The starting design is a 121-residue nanobody against protein translation factor SUI1 homolog 1 from rosids. Its CDR loops meet the target's helices and adjoining loops, while its framework cradles the target's N-terminal stretch.

Target: MSELDSQVPTAFDPFADANAEDSGAGTKEYVHIRVQQRNGRKSLTTVQGLKKEYSYTKILKDLKKEFCCNGTVVQDSELGQVIQLQGDQRKNVSTFLVQAGLVKKDNIKIHGF

Starting binder: EVQLVESGGGLVQPGGSLRLSCAASGFSSFNSYNIGWVRRAPGKGEELVAYFRSYRDSTDYADSVKGRFTISADISKNTAYLQMNSLRVEDTAVYYCAKKDYTFDYDTIHWGQGTLVTVSS

Numbering runs sequentially along each chain, and every edit is to the binder. All structures and outcomes here come from computational prediction, not measurement.

## Variant 1

Problem: Does Y55→I in CDR2 weaken binding?

Solution: Yes, predicted binding is weaker. The tyrosine lies against target K58, I59, D62 and L102 and hydrogen-bonds to D62. The variant cannot be placed reliably, but isoleucine's lack of a ring and hydroxyl is a plausible cause.

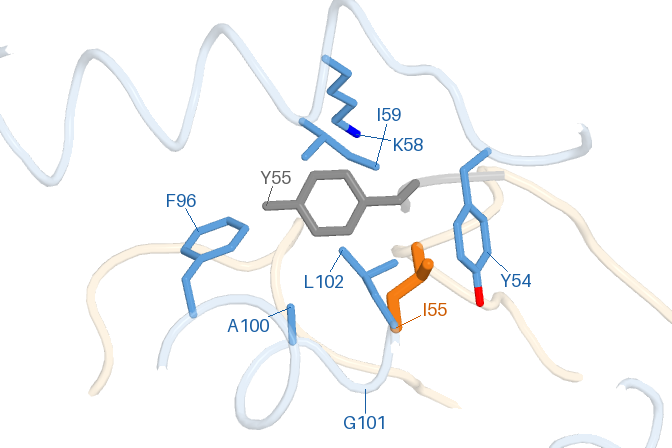
Y55→I overlaid on the earlier pose near target K58, I59 and L102, with the old side chain gray, the new orange and the target blue. Only one of the repeated predictions is pictured each time, with dashes for its possible hydrogen bonds; only those that persist from model to model count as bonds in the text.

## Variant 2

Problem: Is F30→H in CDR1 an improvement over the best design so far?

Solution: No, it is predicted to be on par, so the start stands. Phenylalanine rests on target E66, F96 and Q99, whereas histidine only grazes D62 and E66. That packing seems dispensable in this design.

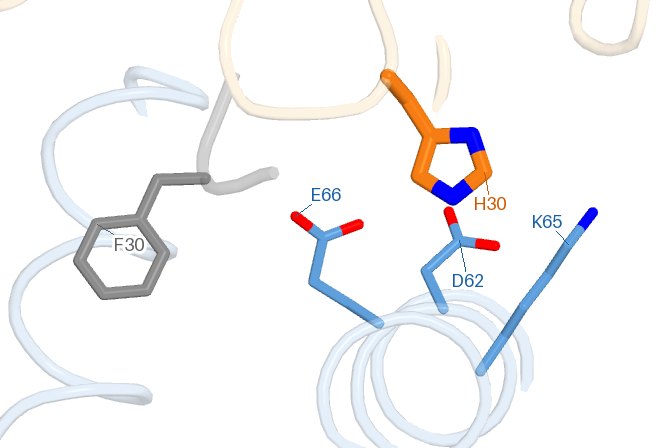
F30→H near target D62, K65 and E66, with the old binder overlaid on the new pose.

## Variant 3

Problem: Do R56→E in CDR2 and F104→L in CDR3 give a better, worse or equivalent binder?

Solution: Equivalent, as modelled, and neither is kept. Position 56 trades a salt bridge with target E21 for a like charge beside E53, but still touches target Y54. Position 104 lets go of target T95, V98 and K105. The contacts don't explain this tolerance.

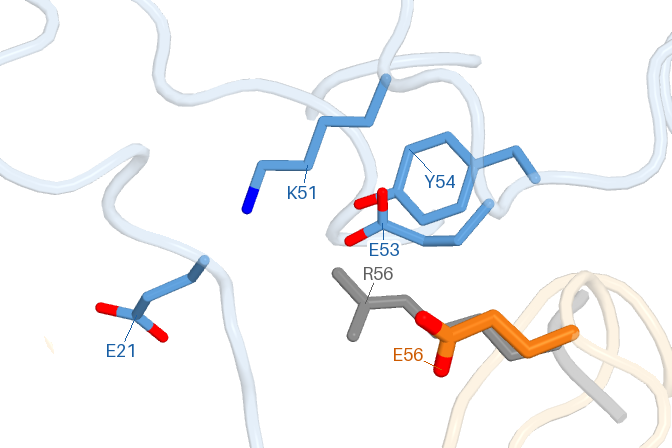
R56→E near target E21, E53 and Y54.

## Variant 4

Problem: What's the likely effect of N31→L in CDR1?

Solution: Likely no real change, so asparagine stays. It only brushes target Q99, and leucine finds no lasting partner, so little appears to be at stake.

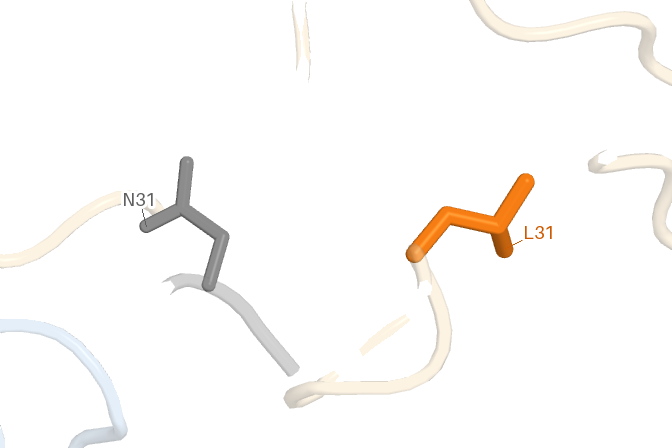
N31→L, with the old binder overlaid on the new pose and no target residue nearby.

## Variant 5

Problem: Do K99→F and T103→A in CDR3 damage binding?

Solution: They do; predicted binding suffers. The original residues only skim target F15 and V98, respectively. The variant has no dependable pose, and neither edit can be blamed alone.

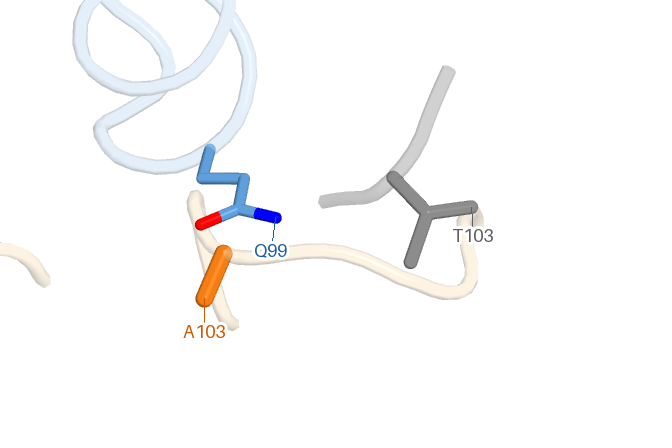
T103→A overlaid on the earlier pose near target Q99.

## Variant 6

Problem: Y33→F in CDR1: keep or toss?

Solution: Keep; predicted binding improves. Neither ring touches the target steadily. Binder N31 gains a hydrogen bond to the backbone of target Q99, while binder W111 loses one to target P9. Removing the hydroxyl may help indirectly, by changing how CDR1 settles.

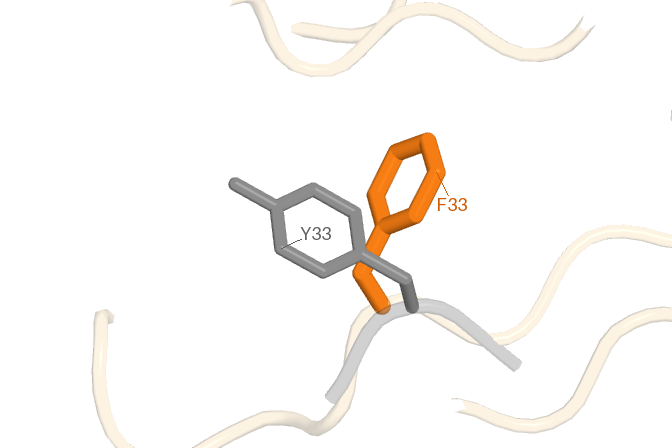
Y33→F, with no target residue close enough to draw.

## Variant 7

Problem: Does Y102→V in CDR3 make a weaker binder?

Solution: Yes, weaker in the prediction, so tyrosine stays. It covers target Q99 and G101, whereas valine meets V98. Binder N31 also loses its new hydrogen bond, so the cost may partly lie in neighbouring contacts.

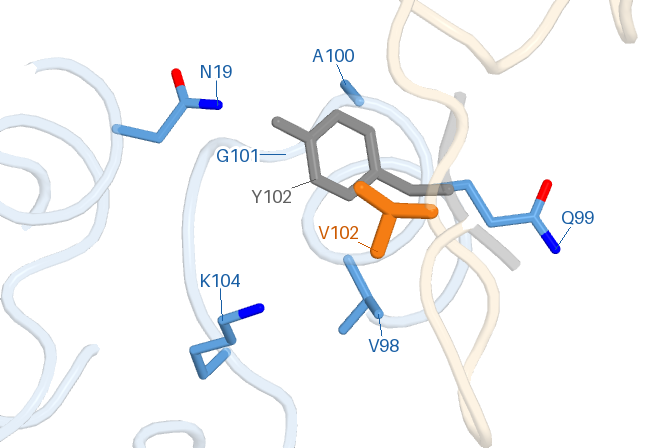
Y102→V near target V98, Q99 and G101.

## Variant 8

Problem: Do R56→L and the CDR3 edit T108→I improve on the best design so far?

Solution: Yes, a predicted improvement, and both carry forward. Arginine, here salt-bridged to target D22 and E53, gives way to a leucine that still lies against target E53 and Y54. Position 108 has no stable contact either way. Nonpolar packing apparently suffices at 56, though neither edit earns sole credit.

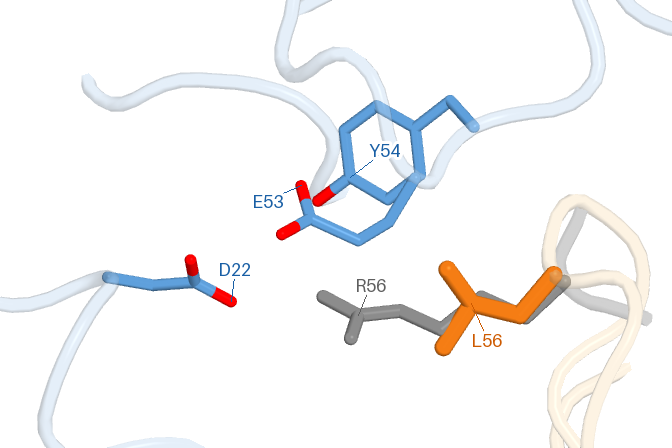
R56→L near target D22, E53 and Y54.

## Variant 9

Problem: With L56→R and the CDR3 edit K100→Y, is the binder better, worse or equivalent?

Solution: Equivalent, by prediction, and neither is kept. Arginine regains a salt bridge with target D22. Position 100 exchanges its salt bridge to target D13 for hydrogen bonds to D13 and N19, staying on F15. The edits may be neutral or may cancel.

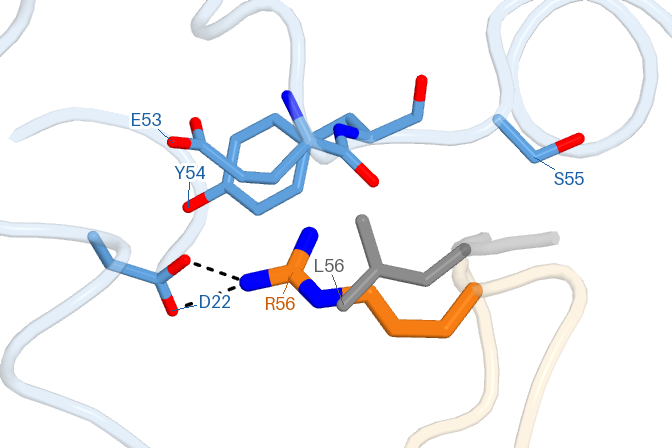
L56→R near target D22, E53 and Y54.

## Variant 10

Problem: What is L56→A likely to do?

Solution: Likely reduce binding, so leucine stays. Alanine retains contact with target Y54 but loses E53. Since arginine and glutamate are tolerated in paired edits, reach may matter more than charge here.

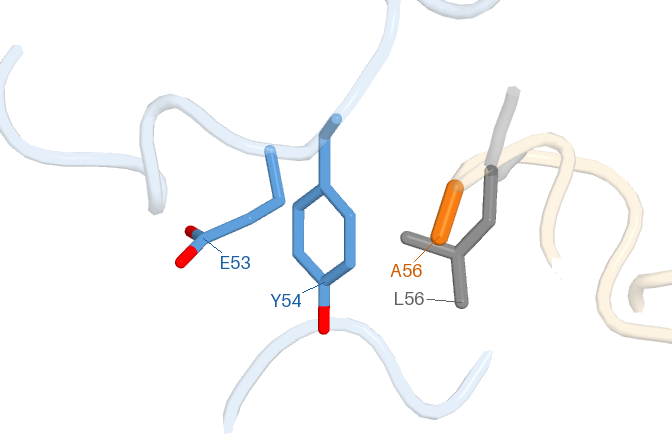
L56→A near target E53 and Y54.

## Variant 11

Problem: Do F30→V and the CDR2 edit D57→L harm binding?

Solution: They do; modelled binding drops. Binder F30 now nestles among target E66, F67, T95, F96 and Q99, of which valine keeps only E66. Leucine adds contacts with target E53, Y54 and S55 but removes a negative charge near K58. Either edit could be responsible.

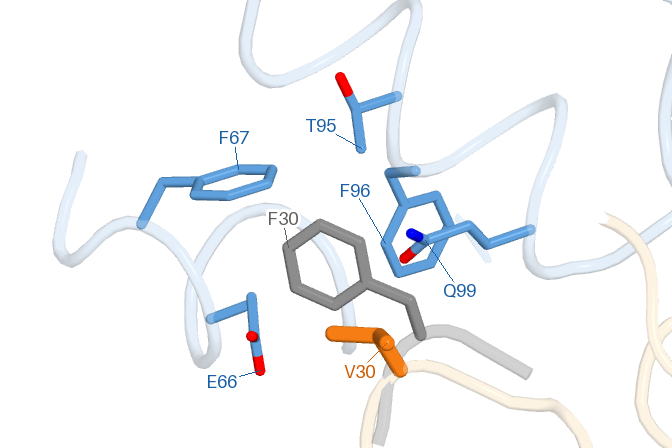
F30→V near target E66, F67, F96 and Q99.

## Variant 12

Problem: Y51→V in CDR2: keep or toss?

Solution: Toss; predicted binding worsens. Tyrosine spans target F15 and A18, while valine reaches only F15, probably leaving this nonpolar patch less well covered.

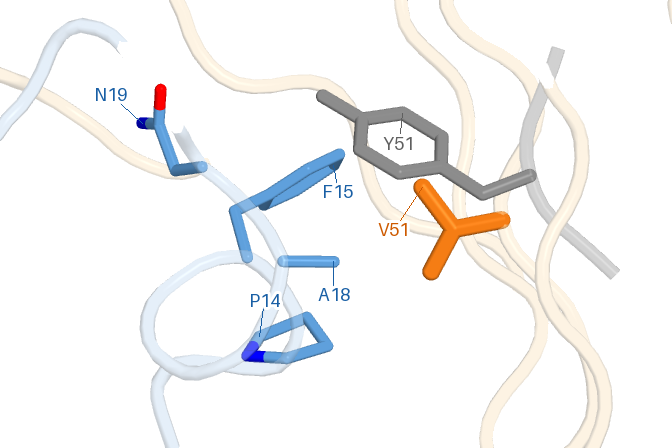
Y51→V near target P14, F15, A18 and N19.

## Variant 13

Problem: Do F30→L and T103→V weaken binding?

Solution: No, predicted binding is about unchanged, and neither is kept. Leucine loses target F67, T95 and F96 but retains E66, Q99 and a backbone hydrogen bond to A100, which may suffice. Valine loses a glancing contact with target V98, and binder D105 gains a salt bridge with target K105.

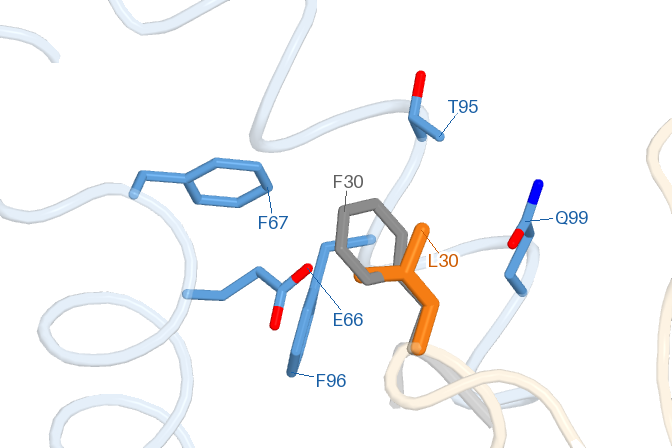
F30→L near target E66, F67, F96 and Q99.

## Variant 14

Problem: Is Y102→V an improvement now that the binder carries L56 and I108?

Solution: No, it is computed to be on par, and tyrosine stays. Packing against target Q99 and G101 dwindles to light contact with them and V98. Given the earlier loss from this edit, the ring's value seems to depend on context.

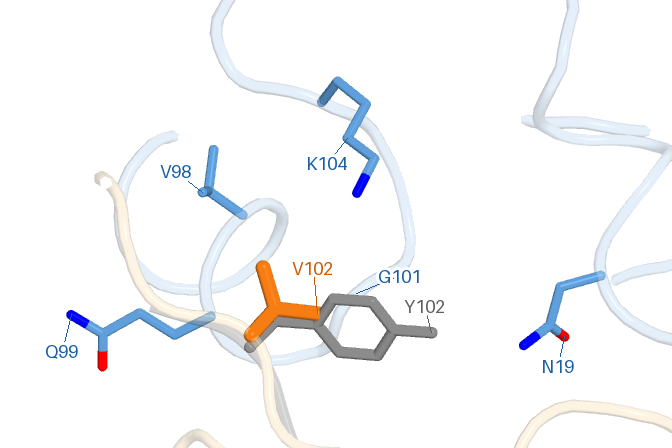
Y102→V near target V98, Q99 and G101.

## Variant 15

Problem: Does R53→G in CDR2 leave the binder better, worse or equivalent?

Solution: Far worse, as predicted. Arginine hydrogen-bonds to target N19 and the backbone of A18, while glycine holds nothing. This probably removes a polar anchor, and glycine may also loosen the loop.

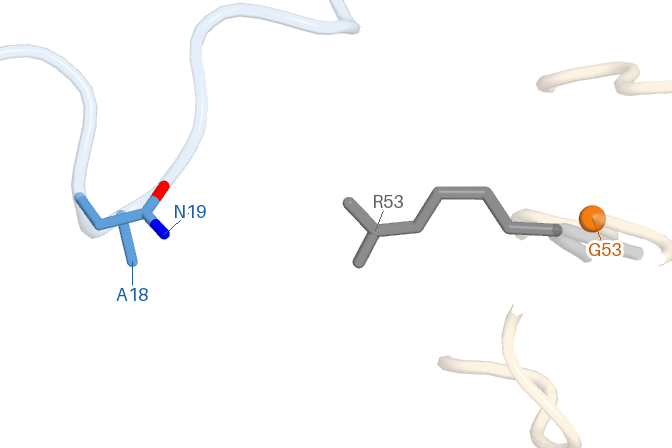
R53→G near target A18 and N19.

## Variant 16

Problem: What's the likely effect of D107→E and I108→T in CDR3?

Solution: Likely a loss in binding. Aspartate forms a salt bridge with target K104, whereas the longer glutamate sits near target D13, where repulsion is plausible. Position 108 has no steady contact either way, but its reversal could matter indirectly.

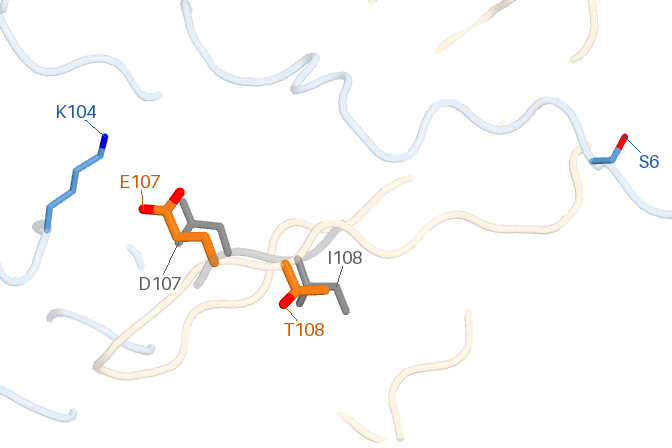
D107→E and I108→T, with target S6 and K104.

## Variant 17

Problem: Does S54→Y in CDR2 damage binding?

Solution: It doesn't; predicted binding improves, and the edit is kept. Serine scarcely reaches target K58, while tyrosine lies against it and adds a backbone hydrogen bond. Binder D57 also closes onto that lysine. An aromatic ring plausibly suits lysine's long hydrocarbon stem.

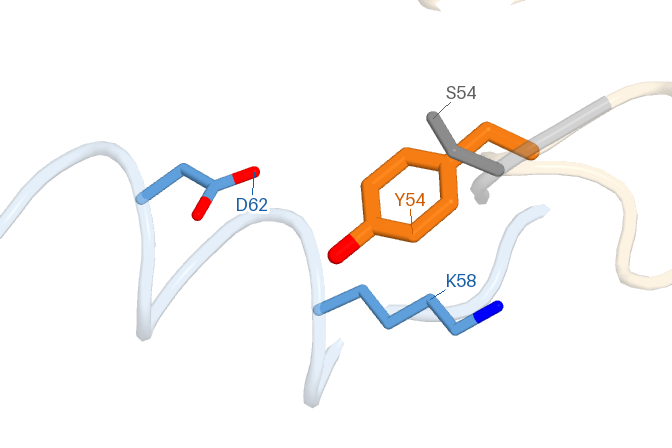
S54→Y near target K58 and D62.

## Variant 18

Problem: D57→S: keep or toss?

Solution: Either; predicted binding is about the same, and aspartate stays. Its salt bridge and packing with target K58 become a hydrogen bond, suggesting that a neutral polar partner is enough.

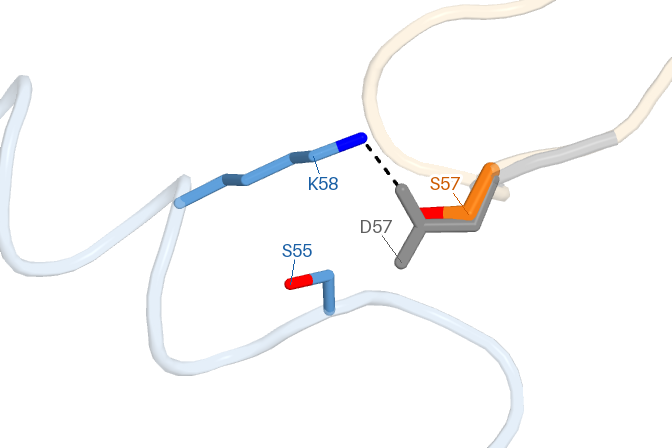
D57→S near target S55 and K58.

## Variant 19

Problem: Do F30→H and Y54→L make a weaker binder?

Solution: Yes, binding is expected to weaken. Histidine leaves the target patch around F67 and F96, and leucine only grazes target K58 and D62. Because F30→H alone is neutral earlier, suspicion falls on position 54, but binder F30 now has more contacts to lose, so the cause is unresolved.

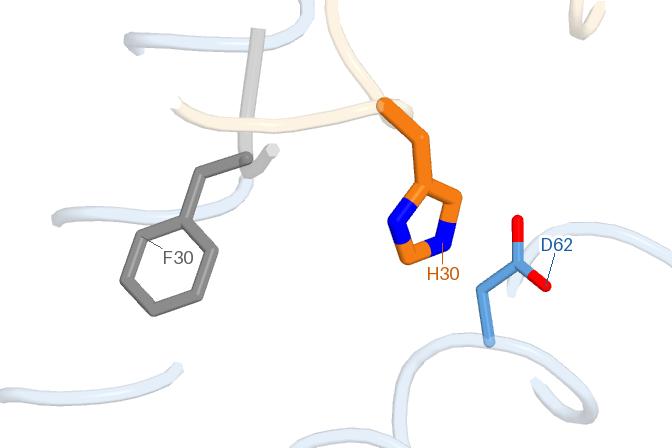
F30→H near target D62, with the old binder overlaid on the new pose.

## The resulting design

The overall best is variant 17, carrying Y33→F, S54→Y, R56→L and T108→I. It is predicted to bind far better than the start, with a confidently modelled interface.

Final binder: EVQLVESGGGLVQPGGSLRLSCAASGFSSFNSFNIGWVRRAPGKGEELVAYFRYYLDSTDYADSVKGRFTISADISKNTAYLQMNSLRVEDTAVYYCAKKDYTFDYDIIHWGQGTLVTVSS

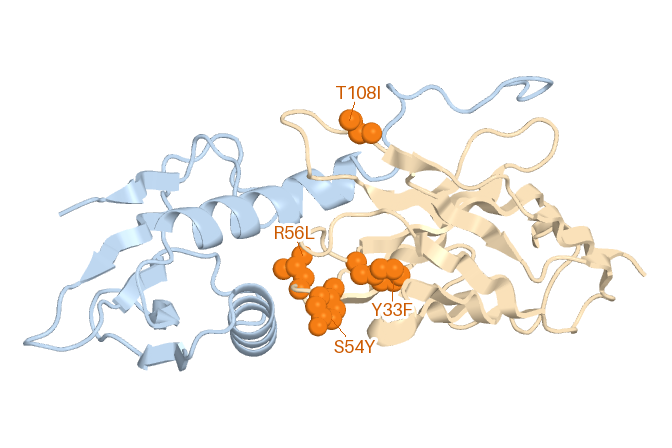
The final complex, with the target pale blue, the binder pale orange and side chains that differ from the start as orange spheres.

## What this target wants

The predictions favor an interface anchored by CDR2: tyrosine at 51 over target F15 and A18, arginine at 53 bonding to the helix around target A18, and tyrosines at 54 and 55 against the helix bearing target K58. They also favor a side chain longer than alanine at 56, and accept aspartate or serine at 57.

Around this core, binder F30 covers the patch at target F96, where leucine also appears tolerable, and binder Y102 is a safer choice than valine against target Q99. Phenylalanine at 33 seems to help indirectly. Binder framework residues V38, E46, L48 and W111 cover the target's F12 and P14 region, though no edit tests them.

The predictions argue most strongly against glycine at 53, and also against shrinking the side chains at 51, 55 or 56. Paired edits give less certain warnings against valine at 30, leucine at 54 and glutamate at 107 beside target D13.